Mutating a minibinder against cyanobacterial ComEA

The target was the ComEA protein from Cyanobacteriota.

Target sequence: MSQPSWFDQTPTWVWWSFLPALGGGAIAYAGVKAGSNIWIGIGAGFVTAGVVLYSSPYLSSFATIVWFAQIATAFALKREYLTKTYPKHLPLPEDYKLFQAIAANRPKIEINSCSKNDLVNVLGLPIVYANDIESLRSEGHIFTSLEELHDILEIPNATLQKIEPMVIFSYDYRKELGYSWKRVNSMSVDELIAIGMESQVAIAIAEERKQRGEFKSIMDIKKRTGIPFSAYRQLT

Starting binder sequence: STAEVALPDGYEVLDVVLERDDDAALVIVFYREIRDGKPRLPANLLLVDLDADGRVVEVVPARGGRNLDFDVRIR

Computed backbone of the complex, before any changes:
Amino acid sequence: MSQPSWFDQTPTWVWWSFLPALGGGAIAYAGVKAGSNIWIGIGAGFVTAGVVLYSSPYLSSFATIVWFAQIATAFALKREYLTKTYPKHLPLPEDYKLFQAIAANRPKIEINSCSKNDLVNVLGLPIVYANDIESLRSEGHIFTSLEELHDILEIPNATLQKIEPMVIFSYDYRKELGYSWKRVNSMSVDELIAIGMESQVAIAIAEERKQRGEFKSIMDIKKRTGIPFSAYRQLT
Amino acid sequence: STAEVALPDGYEVLDVVLERDDDAALVIVFYREIRDGKPRLPANLLLVDLDADGRVVEVVPARGGRNLDFDVRIR
């Protein structure tokens, strides 16, 4: 027995839209599954309208109109639901419009912080290019664009076009700086001197930390100690 | 507020982070050298200490960095 293609099926929740007063809950459920707050709101609106209209004998004709509208809405959202919930294990379709729609609805992968497994198994990059990316990242390279992947690593443009909708370049430089300077809160005077800090500076930093607590930023070090940044640049 | 930074030819700004309070500002510039049309690895940073008026008090290249001519503005 062959399974229908993913886009030939009708999700169970679409049929639940036939419930008169509460069928809008099906649309809200679909919104939760598809990650759409707009659909949750639409479903809640239909439920609210249904409860109000079915509670009144004078408004029953309007309740019938709302009931037809919620069914029509469910079927109108069916294809977009199937696009948004397309399984990760299935190959992406050859139709470029479907491909872009599916890829756009997936979580984006940040090239500078993702795992090699993400590069190979989620993006579908050949292992050779994934290894090259990982090697350059370990040397401190930060990729800023797909053109950079092509120019430095000679990854074919056709390959880059396939991954383009799934990729972002938003490396958090604040985390990198914060980790480096934040070690000042846990380092002894001897450890501070060992990384190249003058002993008088290391003592002043440790005493201020002891008296007034951990530093909240690198600027906080300067504000509390009065020591210029050049004296503890080793923390960067 | 935001900070705008211009580096000399041969350098590319990757990101600019501004920390500011009433009497001081610190601009952290993440940059890299471009040599022969290609980025040089690894990336580096500058710490730019500004007074309340936006004047540069101190420029500190990170460990292994170079002093650079630059133009910094705060909006």

All structures and binding effects described here were computed, not measured.

The first design combined P8D, L41Y and R55E, which were predicted to leave binding about the same. In a binder loop, Leu41 had rested against the target's Leu136 and His141, whereas tyrosine lay against Ile142 and Tyr171, perhaps an even trade. Binder positions 8 and 55 had no lasting target contact before or after. The starting sequence remained the parent, the best design so far and the basis for the next.

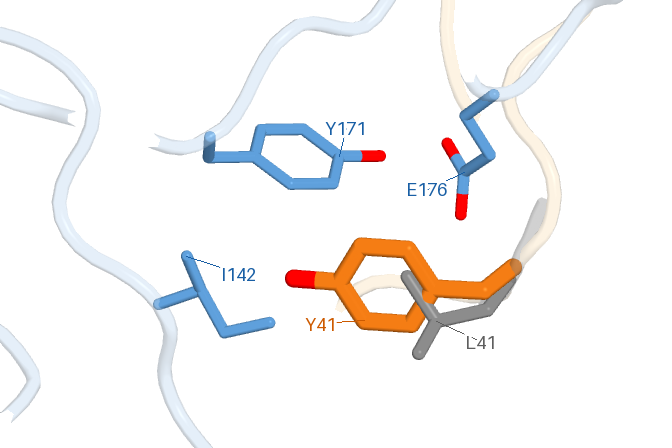
L41Y near target Ile142 and Tyr171, with the old binder overlaid on the new pose (old side chain gray, new orange, target residues blue). Throughout, dashed lines are the polar contacts of just the one model drawn; the text counts only contacts that most of the models share.

Incorporating P39E and L47Q greatly reduced predicted affinity. In the parent, Pro39 had touched the target's His141 and Ile152, and Leu47 its Phe229. The variant could not be placed reliably on the target. Making two nonpolar contact residues polar was a plausible cause, and neither mutation was kept.

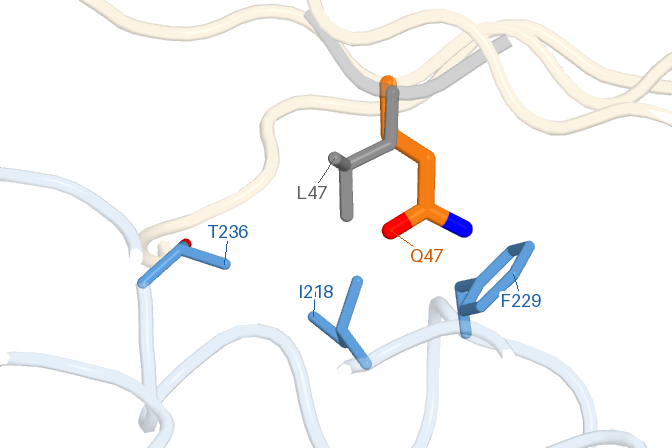
L47Q overlaid on the parent's pose, near target Ile218, Phe229 and Thr236.

With L47M, D49E and R63K, the binder's modeled hold on the target tightened. On the fourth strand, Met47 reached the target's Thr236 in place of Phe229, while Glu49 preserved the salt bridge to target Lys222 and the contact with Phe229. Loop residue 63 only grazed the target as either arginine or lysine. The longer strand side chains may have fitted better, although no mutation was tested alone. This design became the parent.

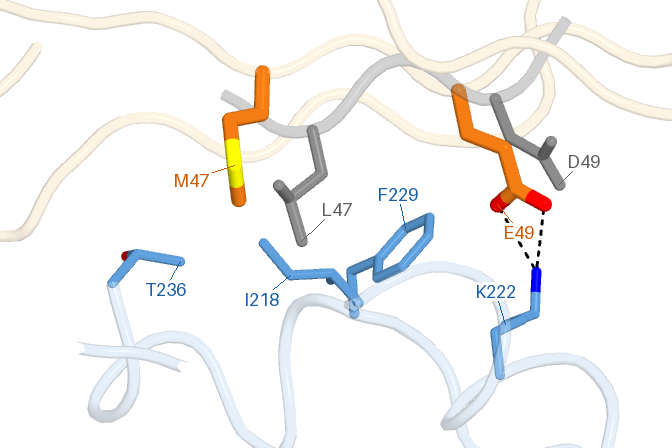
D49E and L47M beside target Lys222, Phe229 and Thr236.

In this binder, D15S, E49D and G64P reduced predicted binding, and the parent stood. On the second strand, Asp15 had made a hydrogen bond to the target's Tyr173 and a salt bridge to Arg174. Uncharged serine made neither, a likely source of the decline. Asp49 still paired with target Lys222, and binder position 64 remained marginal.

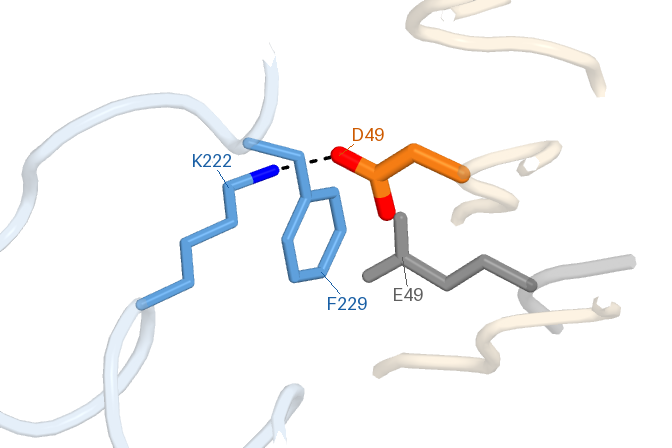
E49D beside target Lys222 and Phe229.

Incorporating P42L and K63R boosted computed affinity. The binder shifted, and Leu42 lay against the target's Gly140 and His141, where proline had contacted Leu136, His141, Phe143 and Ile152. The restored Arg63 formed hydrogen bonds with target Gln234 and Thr236, despite the nearby positive charges of Arg183 and Arg233. Binder Ala24 also gained contacts with target Met219, Lys222 and Phe229, so the benefit may have come from the new pose as a whole. Both mutations were carried forward.

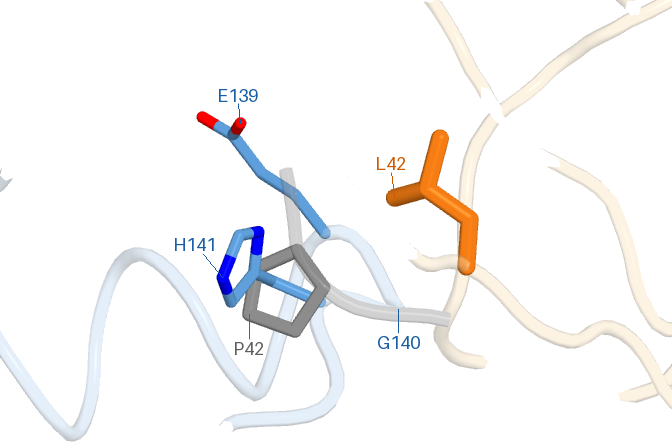
P42L near target Gly140 and His141, with the old binder overlaid on the new pose.

With K38T and P61G, the predicted hold loosened sharply, and the pair was dropped. Thr38 gained a hydrogen bond to the target's Asp151, but Gly61 lost the backbone hydrogen bond that proline had made to Arg233. Neighboring binder residues Ala62 and Arg63 also lost contacts, suggesting that rigid proline had steadied this end of the fifth strand.

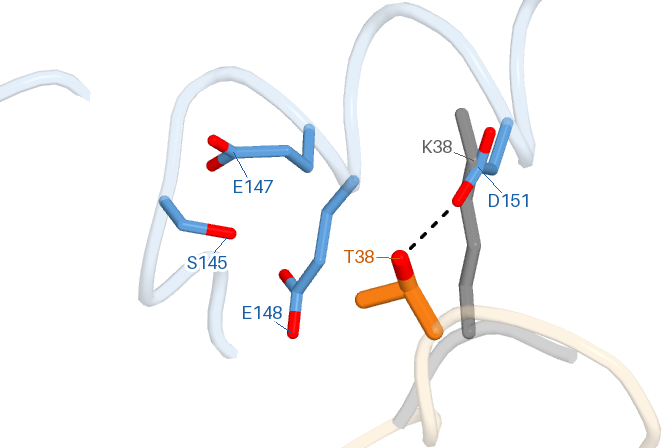
K38T near target Glu148 and Asp151, with the old binder overlaid on the new pose.

In the same parent, R40I, E49R and E58L greatly reduced predicted binding, leaving no dependable model of the complex. Arg40 had leaned on the target's His141, and Glu58 had only brushed Ser230. Glu49 had paired with target Lys222, so arginine there may have turned attraction into repulsion.

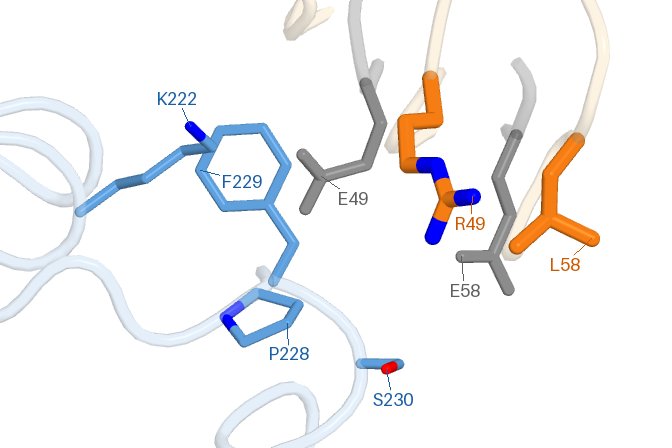
E49R and E58L with target Lys222, Phe229 and Ser230.

Incorporating D21I, D23N and M47Q instead cut expected affinity steeply. Ile21 still touched the target's Met219 but could not replace aspartate's salt bridge to Lys223. Gln47 retained target Phe229 while losing Arg233 and Thr236, and binder position 23 had little contact to lose. Either the missing charge pair or the reduced packing could have been costly.

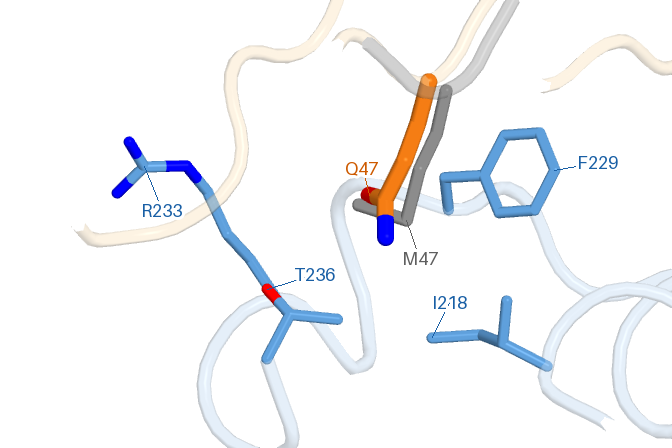
M47Q among target Phe229, Arg233 and Thr236.

With N44L and V60L, the modeled hold loosened, and the parent was retained. Val60 had fitted against the target's Phe229, Ser230 and Arg233. The larger leucine lost Arg233, as did binder Arg63, suggesting that the compact valine suited this spot better. Binder position 44 gave up only a faint contact with target Leu177.

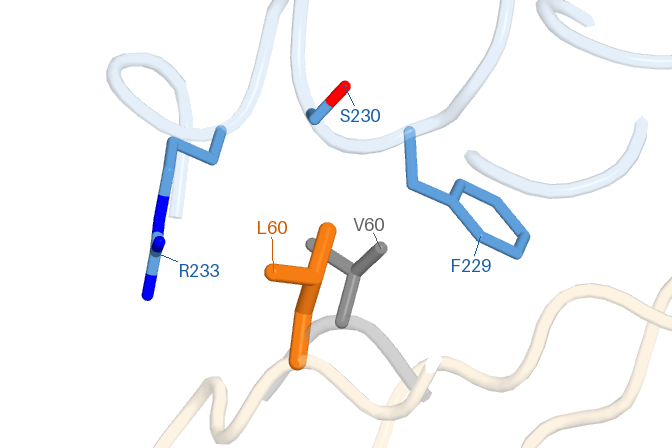
V60L beside target Phe229, Ser230 and Arg233.

In the next design, D21W, M47E and R63K strongly reduced predicted binding. No reliable pose emerged, so any explanation rested on the parent's contacts. The mutations removed the acidic partner of target Lys223, put a charge where methionine had met target Phe229, and replaced the arginine lying along target Arg233, Gln234 and Thr236. None was kept.

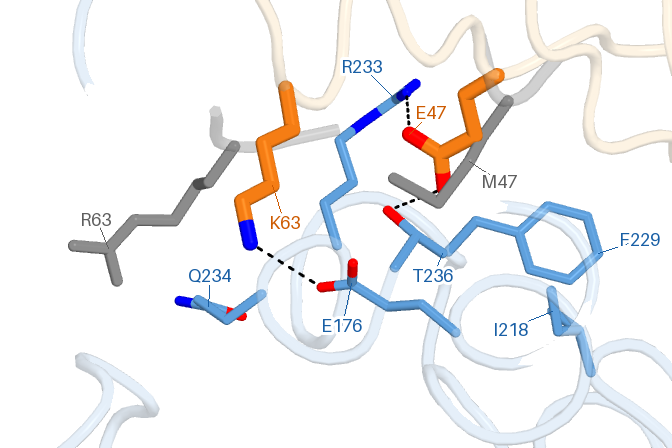
R63K and M47E with target Phe229, Arg233, Gln234 and Thr236.

Incorporating E49P and R63K lowered computed affinity severely, again without a credible pose. Proline could not reproduce Glu49's salt bridge to target Lys222 or its hydrogen bond to the Phe229 backbone, and it tends to distort strands. An earlier parent had tolerated Lys63, which cast more suspicion on proline without clearing lysine.

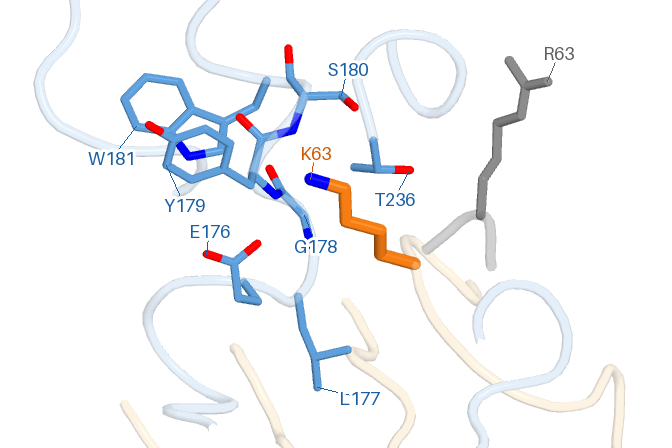
R63K overlaid on the parent's pose, near target Glu176, Trp181 and Thr236.

With L42S, V48M and E49V, the predicted hold became far weaker than the parent's. The binder shifted, and Ser42 lost leucine's contacts with the target's Gly140 and His141. Val49 still touched target Phe229 but had no charge to offer Lys222, and Met48 made no lasting contact. A new salt bridge from binder Arg32 to target Glu148 apparently failed to compensate.

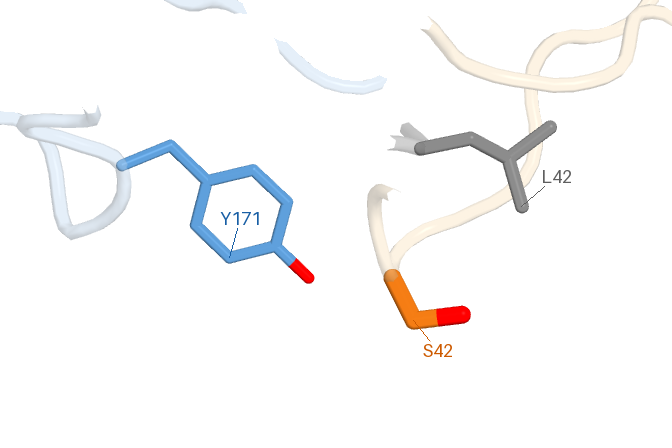
L42S with target Tyr171, the old binder overlaid on the new pose.

In this binder, V17W, D23Q and V48Y did not appreciably alter predicted binding. Tryptophan lay against the target's Arg174 as valine had, while binder positions 23 and 48 still only skimmed target Lys222 and Phe229, respectively. The added bulk seemed to find no new partners, and the parent was kept.

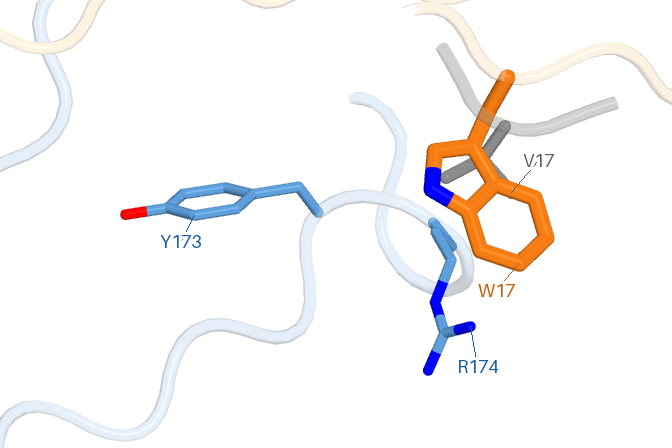
V17W beside target Tyr173 and Arg174.

Incorporating L26N, R63Q and G65P greatly reduced expected affinity. Asn26 kept the target's Met219 but lost Phe229, and Gln63 no longer engaged the target. Binder residues 43, 65 and 66 lost their backbone hydrogen bonds to target Gly140, Ser138 and Glu139, respectively, and Arg66 lost its salt bridge to Glu139. Proline, which lacks a backbone NH, may have helped to unseat the loop. The design was discarded.

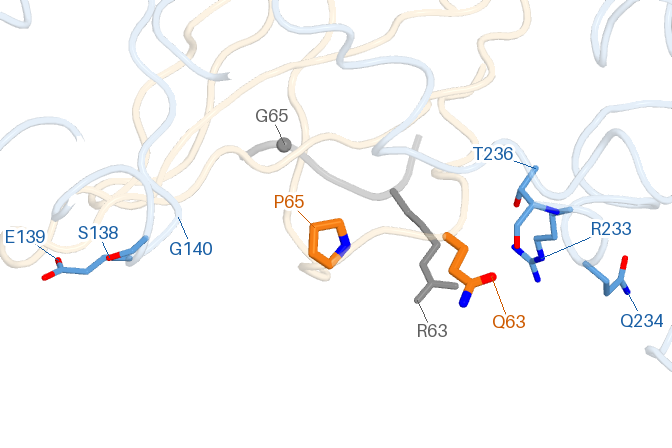
R63Q and G65P with target Ser138, Glu139, Arg233 and Gln234.

With L26Q and L45N, the modeled hold was essentially unchanged, so the parent stayed. Leu26 had contacted the target's Met219 and Phe229, and Leu45 its Leu177. Both new amides formed hydrogen bonds to the Leu177 backbone, with Gln26 also touching target Ile218 and Asn45 touching Thr236. These bonds may have repaid the lost hydrophobic contact.

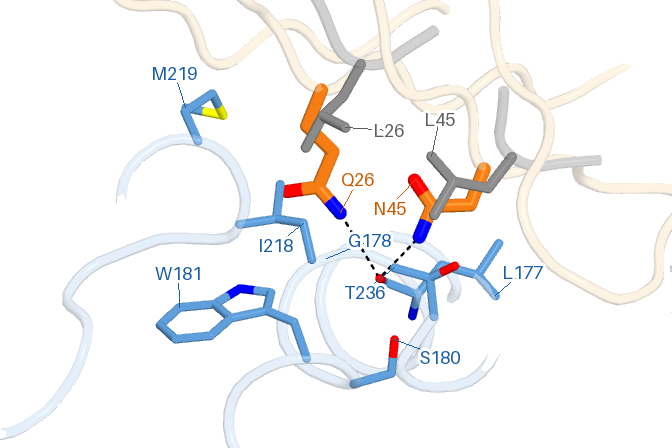
L26Q and L45N around target Leu177, Ile218 and Thr236.

In the same parent, D23S, L45M and E58N sharply reduced predicted binding. Met45 met the target's Thr236 instead of Leu177, the pose moved, and binder Ala24 lost target Lys222 and Phe229. Binder Asp23 and Glu58 had made only glancing contacts, so the size of the decline was not well explained.

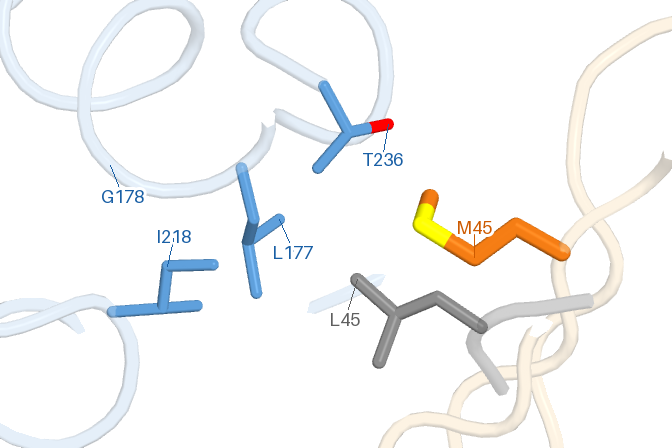
L45M near target Leu177, Ile218 and Thr236.

Incorporating F30V, L41M and R55E boosted predicted affinity. On the third strand, Val30 kept the target's Tyr173 but gave up Ile142. Met41 preserved leucine's backbone hydrogen bond to Ile142 and added packing against both Ile142 and Tyr173, possibly using room vacated by phenylalanine. Binder position 55 still made no lasting contact. The separate contributions were unresolved, and all three mutations were kept.

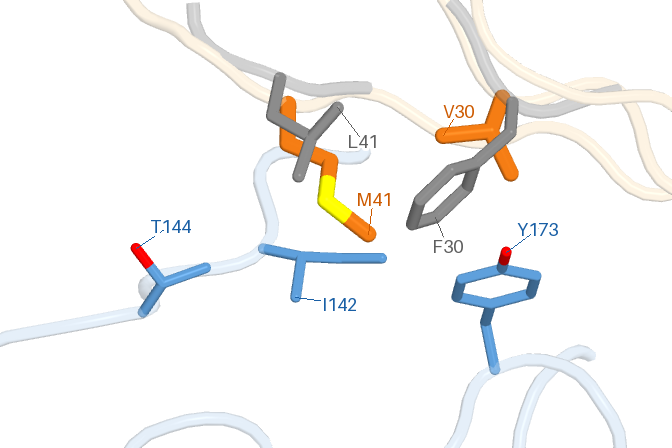
L41M and F30V beside target Ile142, Thr144 and Tyr173.

This last design was the best overall and was predicted to bind far better than the start. It carried F30V, L41M, P42L, L47M, D49E and R55E.

Final binder sequence: STAEVALPDGYEVLDVVLERDDDAALVIVVYREIRDGKPRMLANLLMVELDADGEVVEVVPARGGRNLDFDVRIR

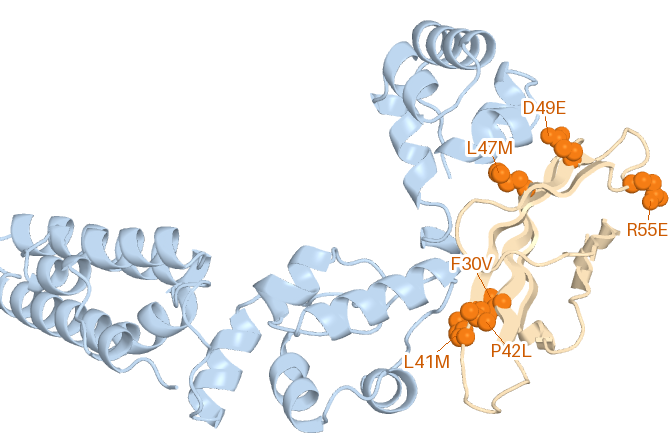
The final complex, with the target pale blue, the binder pale orange and side chains that differ from the start as orange spheres.

The predictions favored a binder that covered two target patches with nonpolar side chains. Binder Ala24, Leu26, Met47 and Val60 gathered around the target's Met219 and Phe229, while binder Ile28, Val30, Met41 and Leu45 covered Ile142, Tyr173 and Leu177. Acidic side chains were favored at binder position 49, opposite target Lys222, at position 15, opposite Arg174, and possibly at position 21, although its salt bridge to Lys223 was absent from the final model. Backbone hydrogen bonds completed the interface, joining binder residues 41, 43, 65 and 66 to the target stretch from Ser138 to Ile142, where binder Leu42 also rested, and binder Pro61 and Arg63 to target Arg233 and Thr236.

The predictions disfavored designs that removed those acids, made binder position 47 polar, placed serine at 42, enlarged Val60, or replaced Pro61 or Gly65, although each of these changes came with others. Polar replacements for the binder's Leu26 and Leu45 were tolerated when they found hydrogen bonds to the target backbone.